Target, the winged helix-turn helix domain-containing protein from Paraburkholderia: MNDETLAWIAATVKESPRVHGIESDHWTNARLRIVLRRRLGVEYSRRYVWEIATRAGVADLLTKLRS

Starting antibody Fv, with heavy and light chains each numbered sequentially: VH: QVQLQQSGAELARPGASVKLSCKASGYTFTVAFFQWLKQRPGQGLEWIGAINLGNGITKFTQKFKDKATLTADKSSTTAYMQLSSLASEDSAVYYCARDGLTLPGFAYWGQGTTLTVSS VL: QAVVTQESALTTSPGETVTLTCRSSTGAVTDENWPNWVQEKPDHLFTGLIGGTSNRIPGVPARFSGSLIGDKAALIITGAQTEDEAIYFCALFYTNYWVFGGGTKLTVL

Computed backbone of the complex, before any changes:
Amino acid sequence: MNDETLAWIAATVKESPRVHGIESDHWTNARLRIVLRRRLGVEYSRRYVWEIATRAGVADLLTKLRS
Amino acid sequence: QVQLQQSGAELARPGASVKLSCKASGYTFTVAFFQWLKQRPGQGLEWIGAINLGNGITKFTQKFKDKATLTADKSSTTAYMQLSSLASEDSAVYYCARDGLTLPGFAYWGQGTTLTVSS
Amino acid sequence: QAVVTQESALTTSPGETVTLTCRSSTGAVTDENWPNWVQEKPDHLFTGLIGGTSNRIPGVPARFSGSLIGDKAALIITGAQTEDEAIYFCALFYTNYWVFGGGTKLTVL
Repeated sequence: MNDETLAWIAATVKESPRVHGIESDHWTNARLRIVLRRRLGVEYSRRYVWEIATRAGVADLLTKLRS
Repeated sequence: QVQLQQSGAELARPGASVKLSCKASGYTFTVAFFQWLKQRPGQGLEWIGAINLGNGITKFTQKFKDKATLTADKSSTTAYMQLSSLASEDSAVYYCARDGLTLPGFAYWGQGTTLTVSS
Repeated sequence: QAVVTQESALTTSPGETVTLTCRSSTGAVTDENWPNWVQEKPDHLFTGLIGGTSNRIPGVPARFSGSLIGDKAALIITGAQTEDEAIYFCALFYTNYWVFGGGTKLTVL
């Protein structure tokens, strides 16, 4: 994961999910995984998506789900 | 605005190979798939495949897996498609298209490259 | 491989609302198919219109809108203009690949 991709992820999460083709007002780990798969072509694990969001400085913008 | 400039028209003989190019300018970020499409005269569009400029991941329709090879040069923001073992059915206009800034798919289009395969 | 089906031709008049549809052979079209709409004008001029269900690409006239209607994706042209006479393609995403429809030729009389 390089700095350019992290900057793009940070910009992505700071915009509405709707701007990125997700029909919701809230980001979640799963929704970011969908966008990353479609834009990067990679299936990341849930854990790694949290690590990416943390490195991008936007983990606090992801809504955490209670199970 | 992203602009896509494709290489010029190609004339080839059956059995040869050609390499087509698609250069992006304007916004130079690399988190994007470059899409490749084929259009024969009087026919619709066929999706050949795509390459992600940033990580080199490729995807293909099954029909084109052994026909097309996709490469990219991140530093020049250029995608390439090599077509091998050319035959008359490979005569077509080939397009590149690219993801939008926020939306994946076919936001930006090149002007097309005409390939003619004749003996 | 999936098949994407569109009307082969439609005719409308200036000022009318026309709806183009896009059907998937695999079942109902959803947002996960990421429906794209593309316009082809004479001399092979291709322009992206919709980049995922209802998301209009920046710079596209507001009369173009996208939605899901029943089991299909739709492109709606509200107040058609003579310059909208063109071929319109739908593309659907299937996990790792895209499939284009055959295109709809729209005539504006």

All structures and binding effects described here are computed predictions, not measurements.

## Mutant 1

Heavy G100->A adds a methyl group to a CDR-H3 glycine whose backbone hydrogen bonds to target R39. The mutation is expected to weaken binding, so the starting design remains the baseline. No reliable complex emerges, but the loop may need glycine's small size or backbone freedom here.

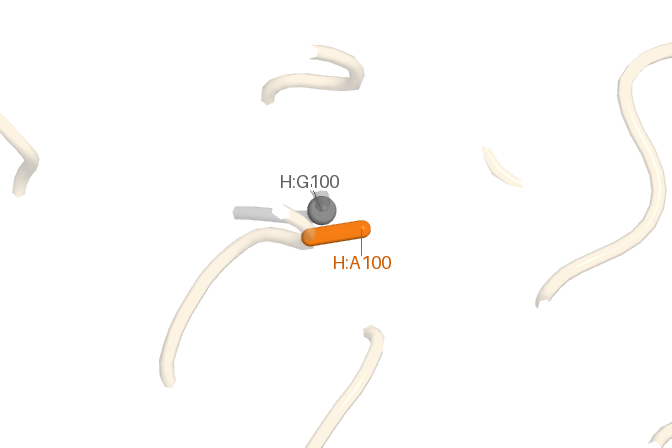
Heavy G100->A, with no target residue near enough to draw; close-ups show old side chains in gray, new ones in orange and target residues in blue. Throughout, dashed lines are the polar contacts of just the one model drawn; some don't hold up in repeat predictions, and the text doesn't count them.

## Mutant 2

Heavy T102->G/L103->Y changes two CDR-H3 residues that rest against target H20; T102 also touches target V19 and hydrogen bonds to its backbone. The prediction is greatly reduced binding, and the pair is dropped. The new contacts are uncertain. Losing a polar side chain at 102 or adding bulk at 103 could be responsible.

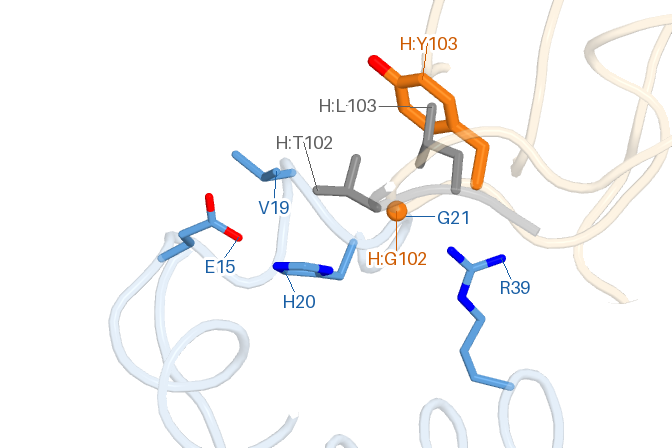
Heavy T102->G/L103->Y with target E15, V19, H20, G21 and R39.

## Mutant 3

Heavy T102->I/light D31->H/light E32->Q replaces the threonine bonded to target V19, an aspartate near the like-charged target E23, and a glutamate grazing target R38. The predicted effect, judged against the baseline, is a reduction in binding. The mutant cannot be placed reliably and is discarded. Isoleucine's lack of a polar group may outweigh any relief of charge repulsion.

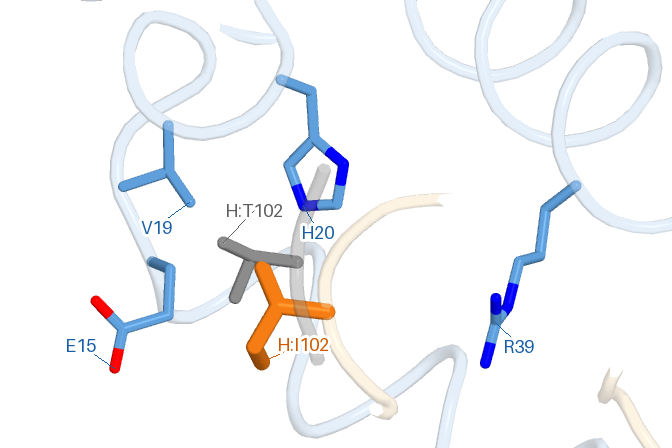
Heavy T102->I with target E15, V19, H20 and R39.

## Mutant 4

In heavy T28->I/heavy F33->Y/light E32->I, the main contact altered is F33, which lies across target R39, L40 and G41. T28 has no lasting contact, and E32 brushes target R38. Relative to the baseline, modelled binding deteriorates sharply, and nothing is kept. The added tyrosine hydroxyl may fit poorly against the target, though no dependable structure confirms this.

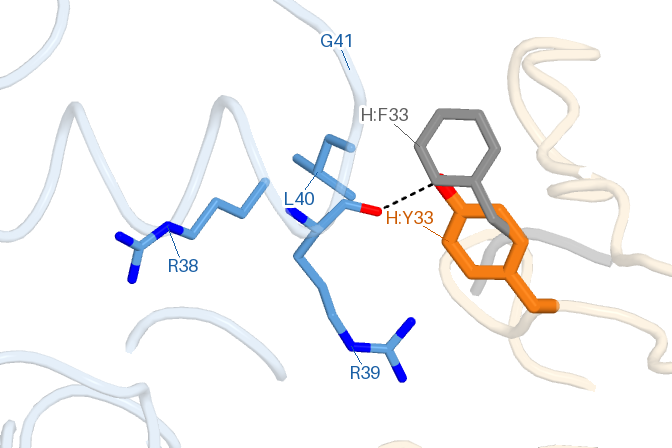
Heavy F33->Y with target R38, R39, L40 and G41.

## Mutant 5

Heavy T28->R/heavy A32->D/light N55->S alters peripheral residues: T28 makes no steady contact, A32 skims target R39, and N55 skims target R18 and G21. In short, predicted binding is much worse, and the baseline stands. These faint contacts do not explain the loss, and the mutant's position on the target is unresolved.

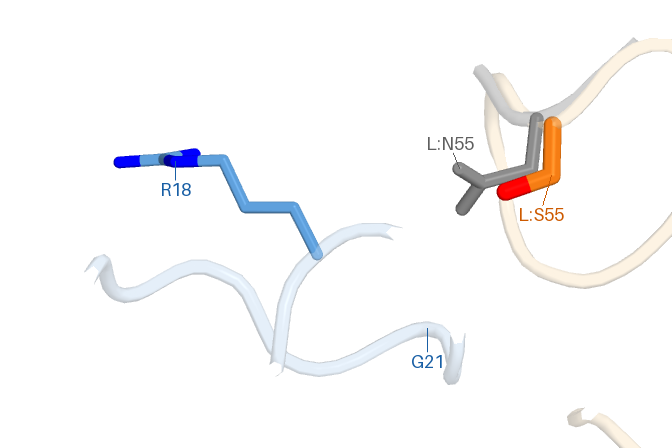
Light N55->S, overlaid on the earlier design's pose, with target R18 and G21.

## Mutant 6

Heavy N52->D/N55->G replaces two CDR-H2 asparagines that hydrogen bond to the backbone of target R39 and L40, respectively. Put simply, the pair is predicted to make the antibody hold far less tightly, and it is rejected. No clear binding mode results. Neither replacement has a side-chain hydrogen bond donor, which plausibly costs both bonds.

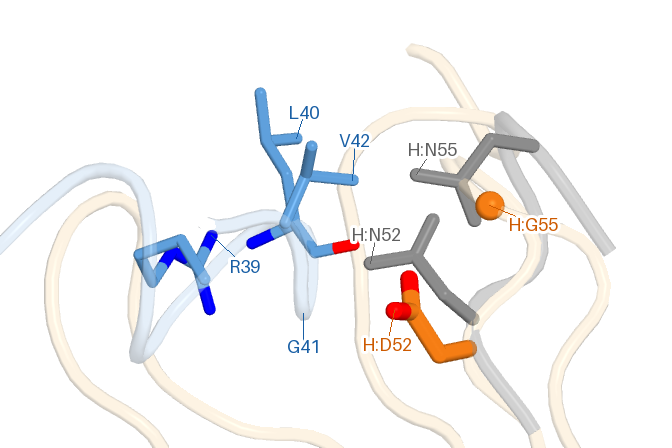
Heavy N52->D/N55->G with target R39, L40, G41 and V42.

## Mutant 7

Heavy L101->K puts a positive charge on a CDR-H3 residue whose backbone hydrogen bonds to target R39. The mutation is expected to improve binding greatly and enters the baseline. The backbone bond persists, while heavy F29 loses its contact with target W8. The contacts do not explain the gain, although lysine may suit a solvent-facing position better than leucine.

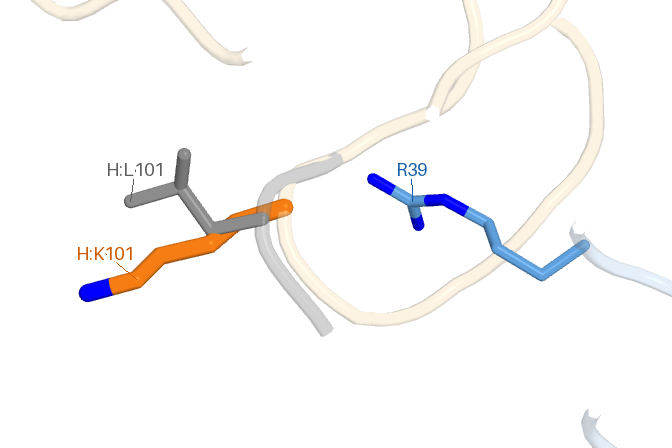
Heavy L101->K with target R39.

## Mutant 8

Heavy V31->H enlarges a CDR-H1 residue that sits against target W8 and makes a backbone hydrogen bond to target R39. The prediction is a large drop in binding, so valine stays. The complex is too uncertain to interpret, but the ring may be hard to accommodate in this particular background.

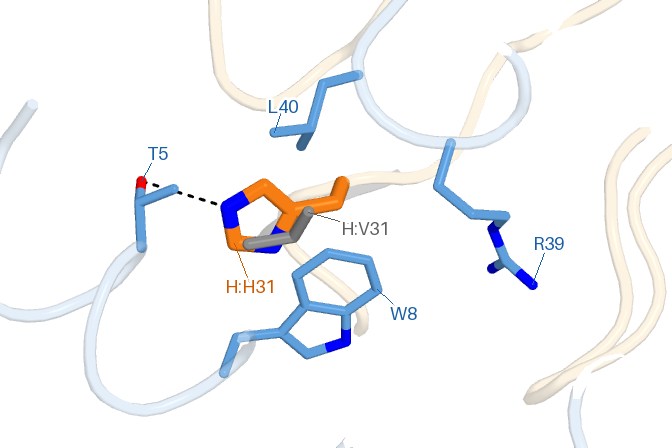
Heavy V31->H with target T5, W8, R39 and L40.

## Mutant 9

Heavy D99->Y replaces a CDR-H3 aspartate that forms a salt bridge with target R39 in the starting design but only grazes it in the baseline. The computed effect on binding is a large reduction, and aspartate is retained. Although the new contacts are unknown, a bulky neutral ring probably suits this arginine-rich patch less than a small acid does.

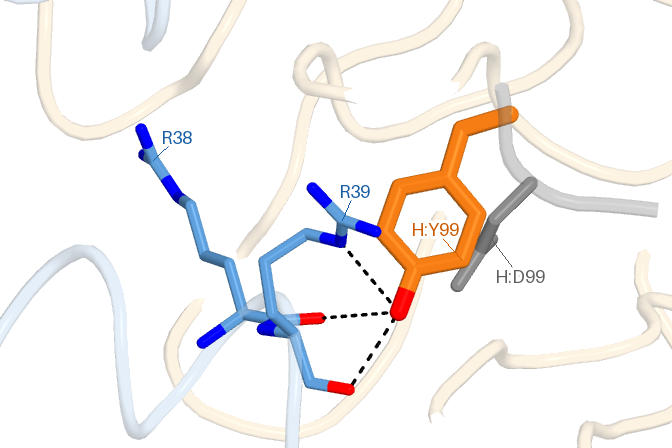
Heavy D99->Y with target R38 and R39.

## Mutant 10

Heavy F29->D/F33->Y/T102->I spans two loops. F29 touches target R39, F33 covers target L40 and G41, and T102 engages target V19 and H20. Relative to the baseline, predicted binding deteriorates greatly, and the set is dropped. No trustworthy structure results. The mutations at 33 and 102 recur from earlier unfavorable sets, which casts suspicion on both without isolating either.

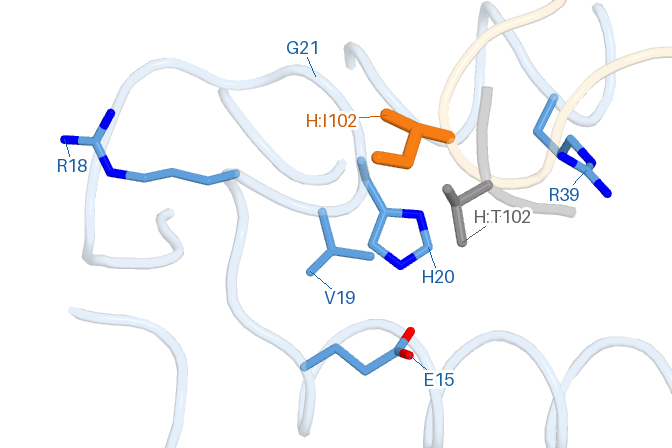
Heavy T102->I, overlaid on the earlier design's pose, with target E15, R18, V19, H20, G21 and R39.

## Mutant 11

Heavy N52->S/heavy N55->G/light N55->F changes the asparagines bonded to the backbone of target R39 and L40, plus one that skims target R18 and G21. In brief, expected binding is far worse, and the baseline holds. The binding mode is undefined, but a second loss involving the heavy pair suggests that at least one of their bonds matters.

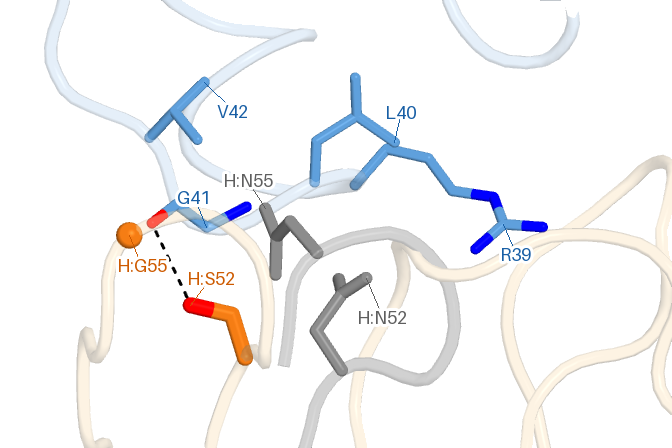
Heavy N52->S/N55->G with target R39, L40, G41 and V42.

## Mutant 12

Heavy T30->V/I57->V/L103->A alters marginal contacts: T30 with target E4, I57 with target L40 to V42, and L103 with target V19 to G21 and R39. Put simply, the mutant is predicted to bind less tightly, and it is set aside. V30 now rests on target E4 and V57 on target G41. However, heavy V31 loses its hydrogen bond to target R39, and heavy T102 loses its bond to target V19 and its packing against H20. The added packing apparently fails to compensate.

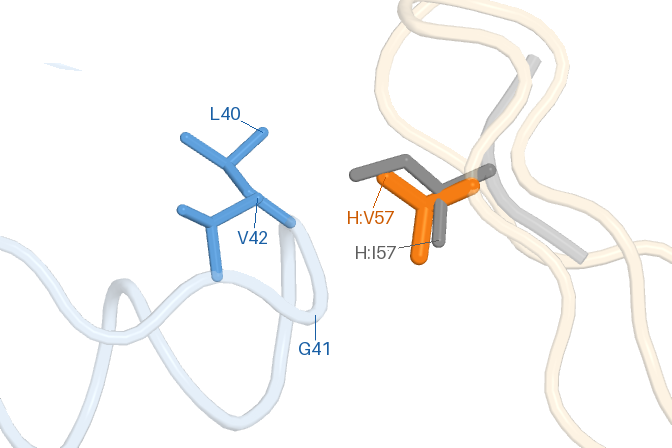
Heavy I57->V with target L40, G41 and V42.

## Mutant 13

Heavy N52->H/T102->R replaces residues that hydrogen bond to the backbone of target R39 and V19, respectively. The pair is expected to improve binding and joins the baseline. H52 keeps its bond and adds packing against target L40. R102 gives up the threonine's bond but still lies along target V19 and H20, and reaches target E15 to form a salt bridge. Either may help, since each offers a polar interaction together with packing.

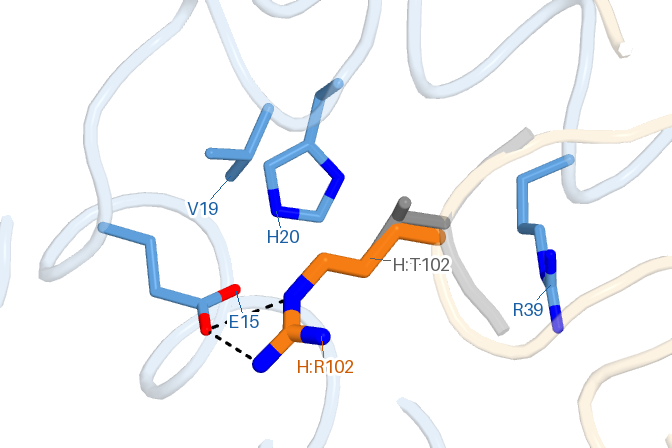
Heavy T102->R with target E15, V19, H20 and R39.

## Mutant 14

In heavy V31->K/D99->E/P104->S, the original valine contacts target E4, W8 and R39, the aspartate grazes target R39, and the proline lies against target R38 and R39. The prediction is reduced binding, and none is adopted. K31 forms a salt bridge with target E4, and E99 with both arginines, but S104 hardly reaches the target and heavy T30 loses its hydrogen bond to E4. The new charge pairs seem not to repay those losses.

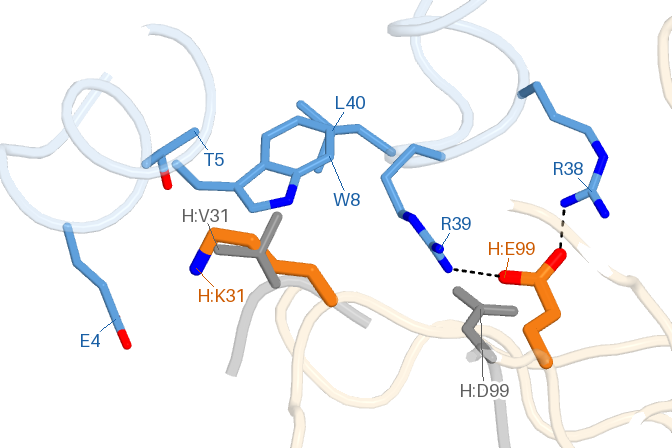
Heavy V31->K/D99->E with target E4, T5, W8, R38, R39 and L40.

## Mutant 15

Heavy V31->H/heavy L103->I/light W34->F changes the valine on target E4 and W8, the leucine on target H20, and the tryptophan on target G21 and R38. Judged against the baseline, the predicted effect on binding is an improvement, and all three are carried forward. H31 adds contacts with target T5 and L40, including a hydrogen bond to T5, while I103 only brushes target R39. The smaller F34 ring gains target I22 and I34, and heavy D99 forms a salt bridge with target R38. Because V31->H alone is strongly unfavorable in mutant 8, its effect probably depends on the accompanying mutations or on heavy H52 and R102.

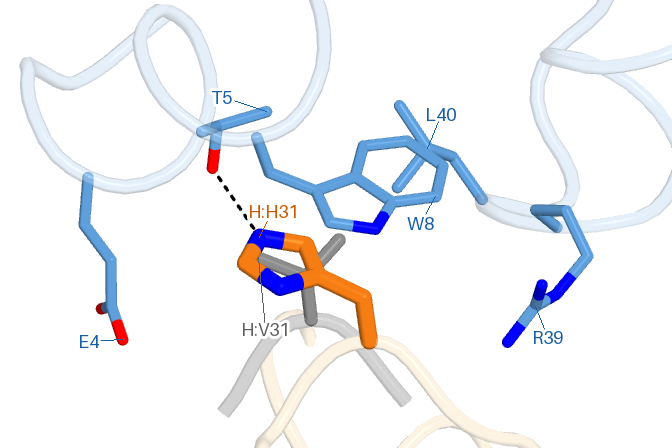
Heavy V31->H with target E4, T5, W8, R39 and L40.

## Mutant 16

Heavy F29->S/light N33->Y/light I57->V involves little direct contact: F29 grazes target R39, and neither light residue touches the target consistently. Relative to the baseline, modelled binding improves, and the set is kept. None of the new residues makes a stable contact. Elsewhere, heavy K101 gains a salt bridge with target E15 and heavy P104 meets target H20, while heavy H31 loses its hydrogen bonds and heavy D99 its bridge to target R39. The benefit may be indirect, through loop positioning.

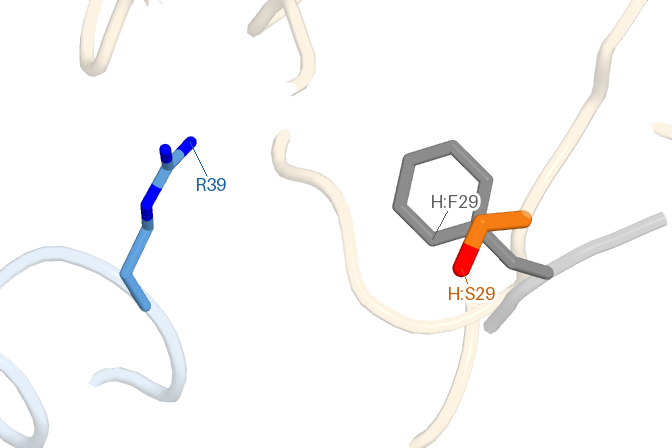
Heavy F29->S with target R39.

## Mutant 17

Heavy H31->V/heavy G54->Q/light F34->G replaces the histidine on target E4 and W8, a glycine with no steady contact, and the ring against target I22, I34 and R38. In a word, predicted binding is worse, and the baseline is unchanged. Q54 hydrogen bonds to target N2, but V31 keeps only target W8 and G34 scarcely reaches target R38. Salt bridges from CDR-H3 also rearrange. The lost aromatic packing is a plausible cause, though it is not tested alone.

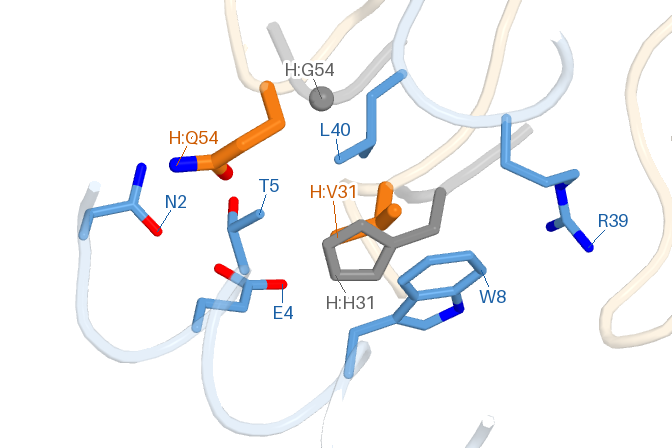
Heavy H31->V/G54->Q with target N2, E4, T5, W8, R39 and L40.

## Final design and interface preferences

The best design is mutant 16, which carries heavy F29->S/V31->H/N52->H/L101->K/T102->R/L103->I and light N33->Y/W34->F/I57->V. Its interface is modelled with confidence, and it is predicted to bind far better than the starting antibody.

Final sequence: VH: QVQLQQSGAELARPGASVKLSCKASGYTSTHAFFQWLKQRPGQGLEWIGAIHLGNGITKFTQKFKDKATLTADKSSTTAYMQLSSLASEDSAVYYCARDGKRIPGFAYWGQGTTLTVSS VL: QAVVTQESALTTSPGETVTLTCRSSTGAVTDEYFPNWVQEKPDHLFTGLIGGTSNRVPGVPARFSGSLIGDKAALIITGAQTEDEAIYFCALFYTNYWVFGGGTKLTVL

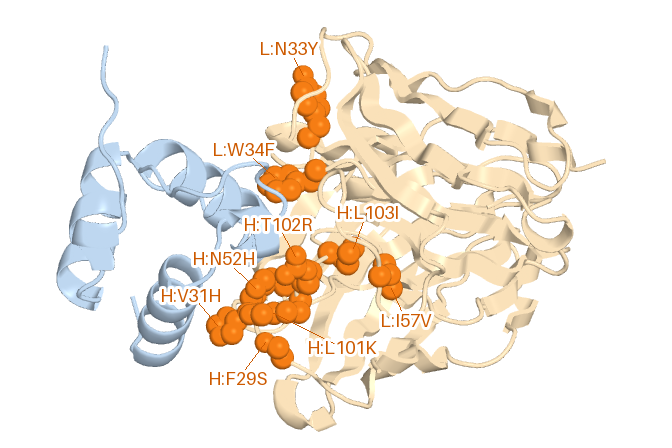
The final complex, with the target in pale blue, the antibody in pale orange and side chains that differ from the start as orange spheres.

The predictions favor a binder centered on target R38 to G41. Heavy F33 and P104 supply nonpolar rings for packing, heavy D99 supplies a short acid, and the backbones of heavy G100 and K101 hydrogen bond to target R39. Heavy H52, N55 and K59 offer side-chain donors to the target backbone.

Around this center, the predictions favor long, positive side chains at heavy 101 and 102, within reach of target E15. Lysine at 101 is the only gain isolated by a single mutation. An aromatic ring at light 34 covers target I22, I34 and R38. Heavy T30 hydrogen bonds to target E4, and heavy 31 lies against target W8, where histidine is tolerated only in a suitable background.

The predictions argue against enlarging heavy G100 or placing a bulky neutral ring at heavy 99. Less directly, because the evidence comes from combined mutations, they disfavor tyrosine at heavy 33, glycine or isoleucine at heavy 102, serine at heavy 104 and glycine at light 34. They also disfavor giving up the hydrogen bonds from heavy 52 and 55, or trading existing packing and hydrogen bonds for extra salt bridges.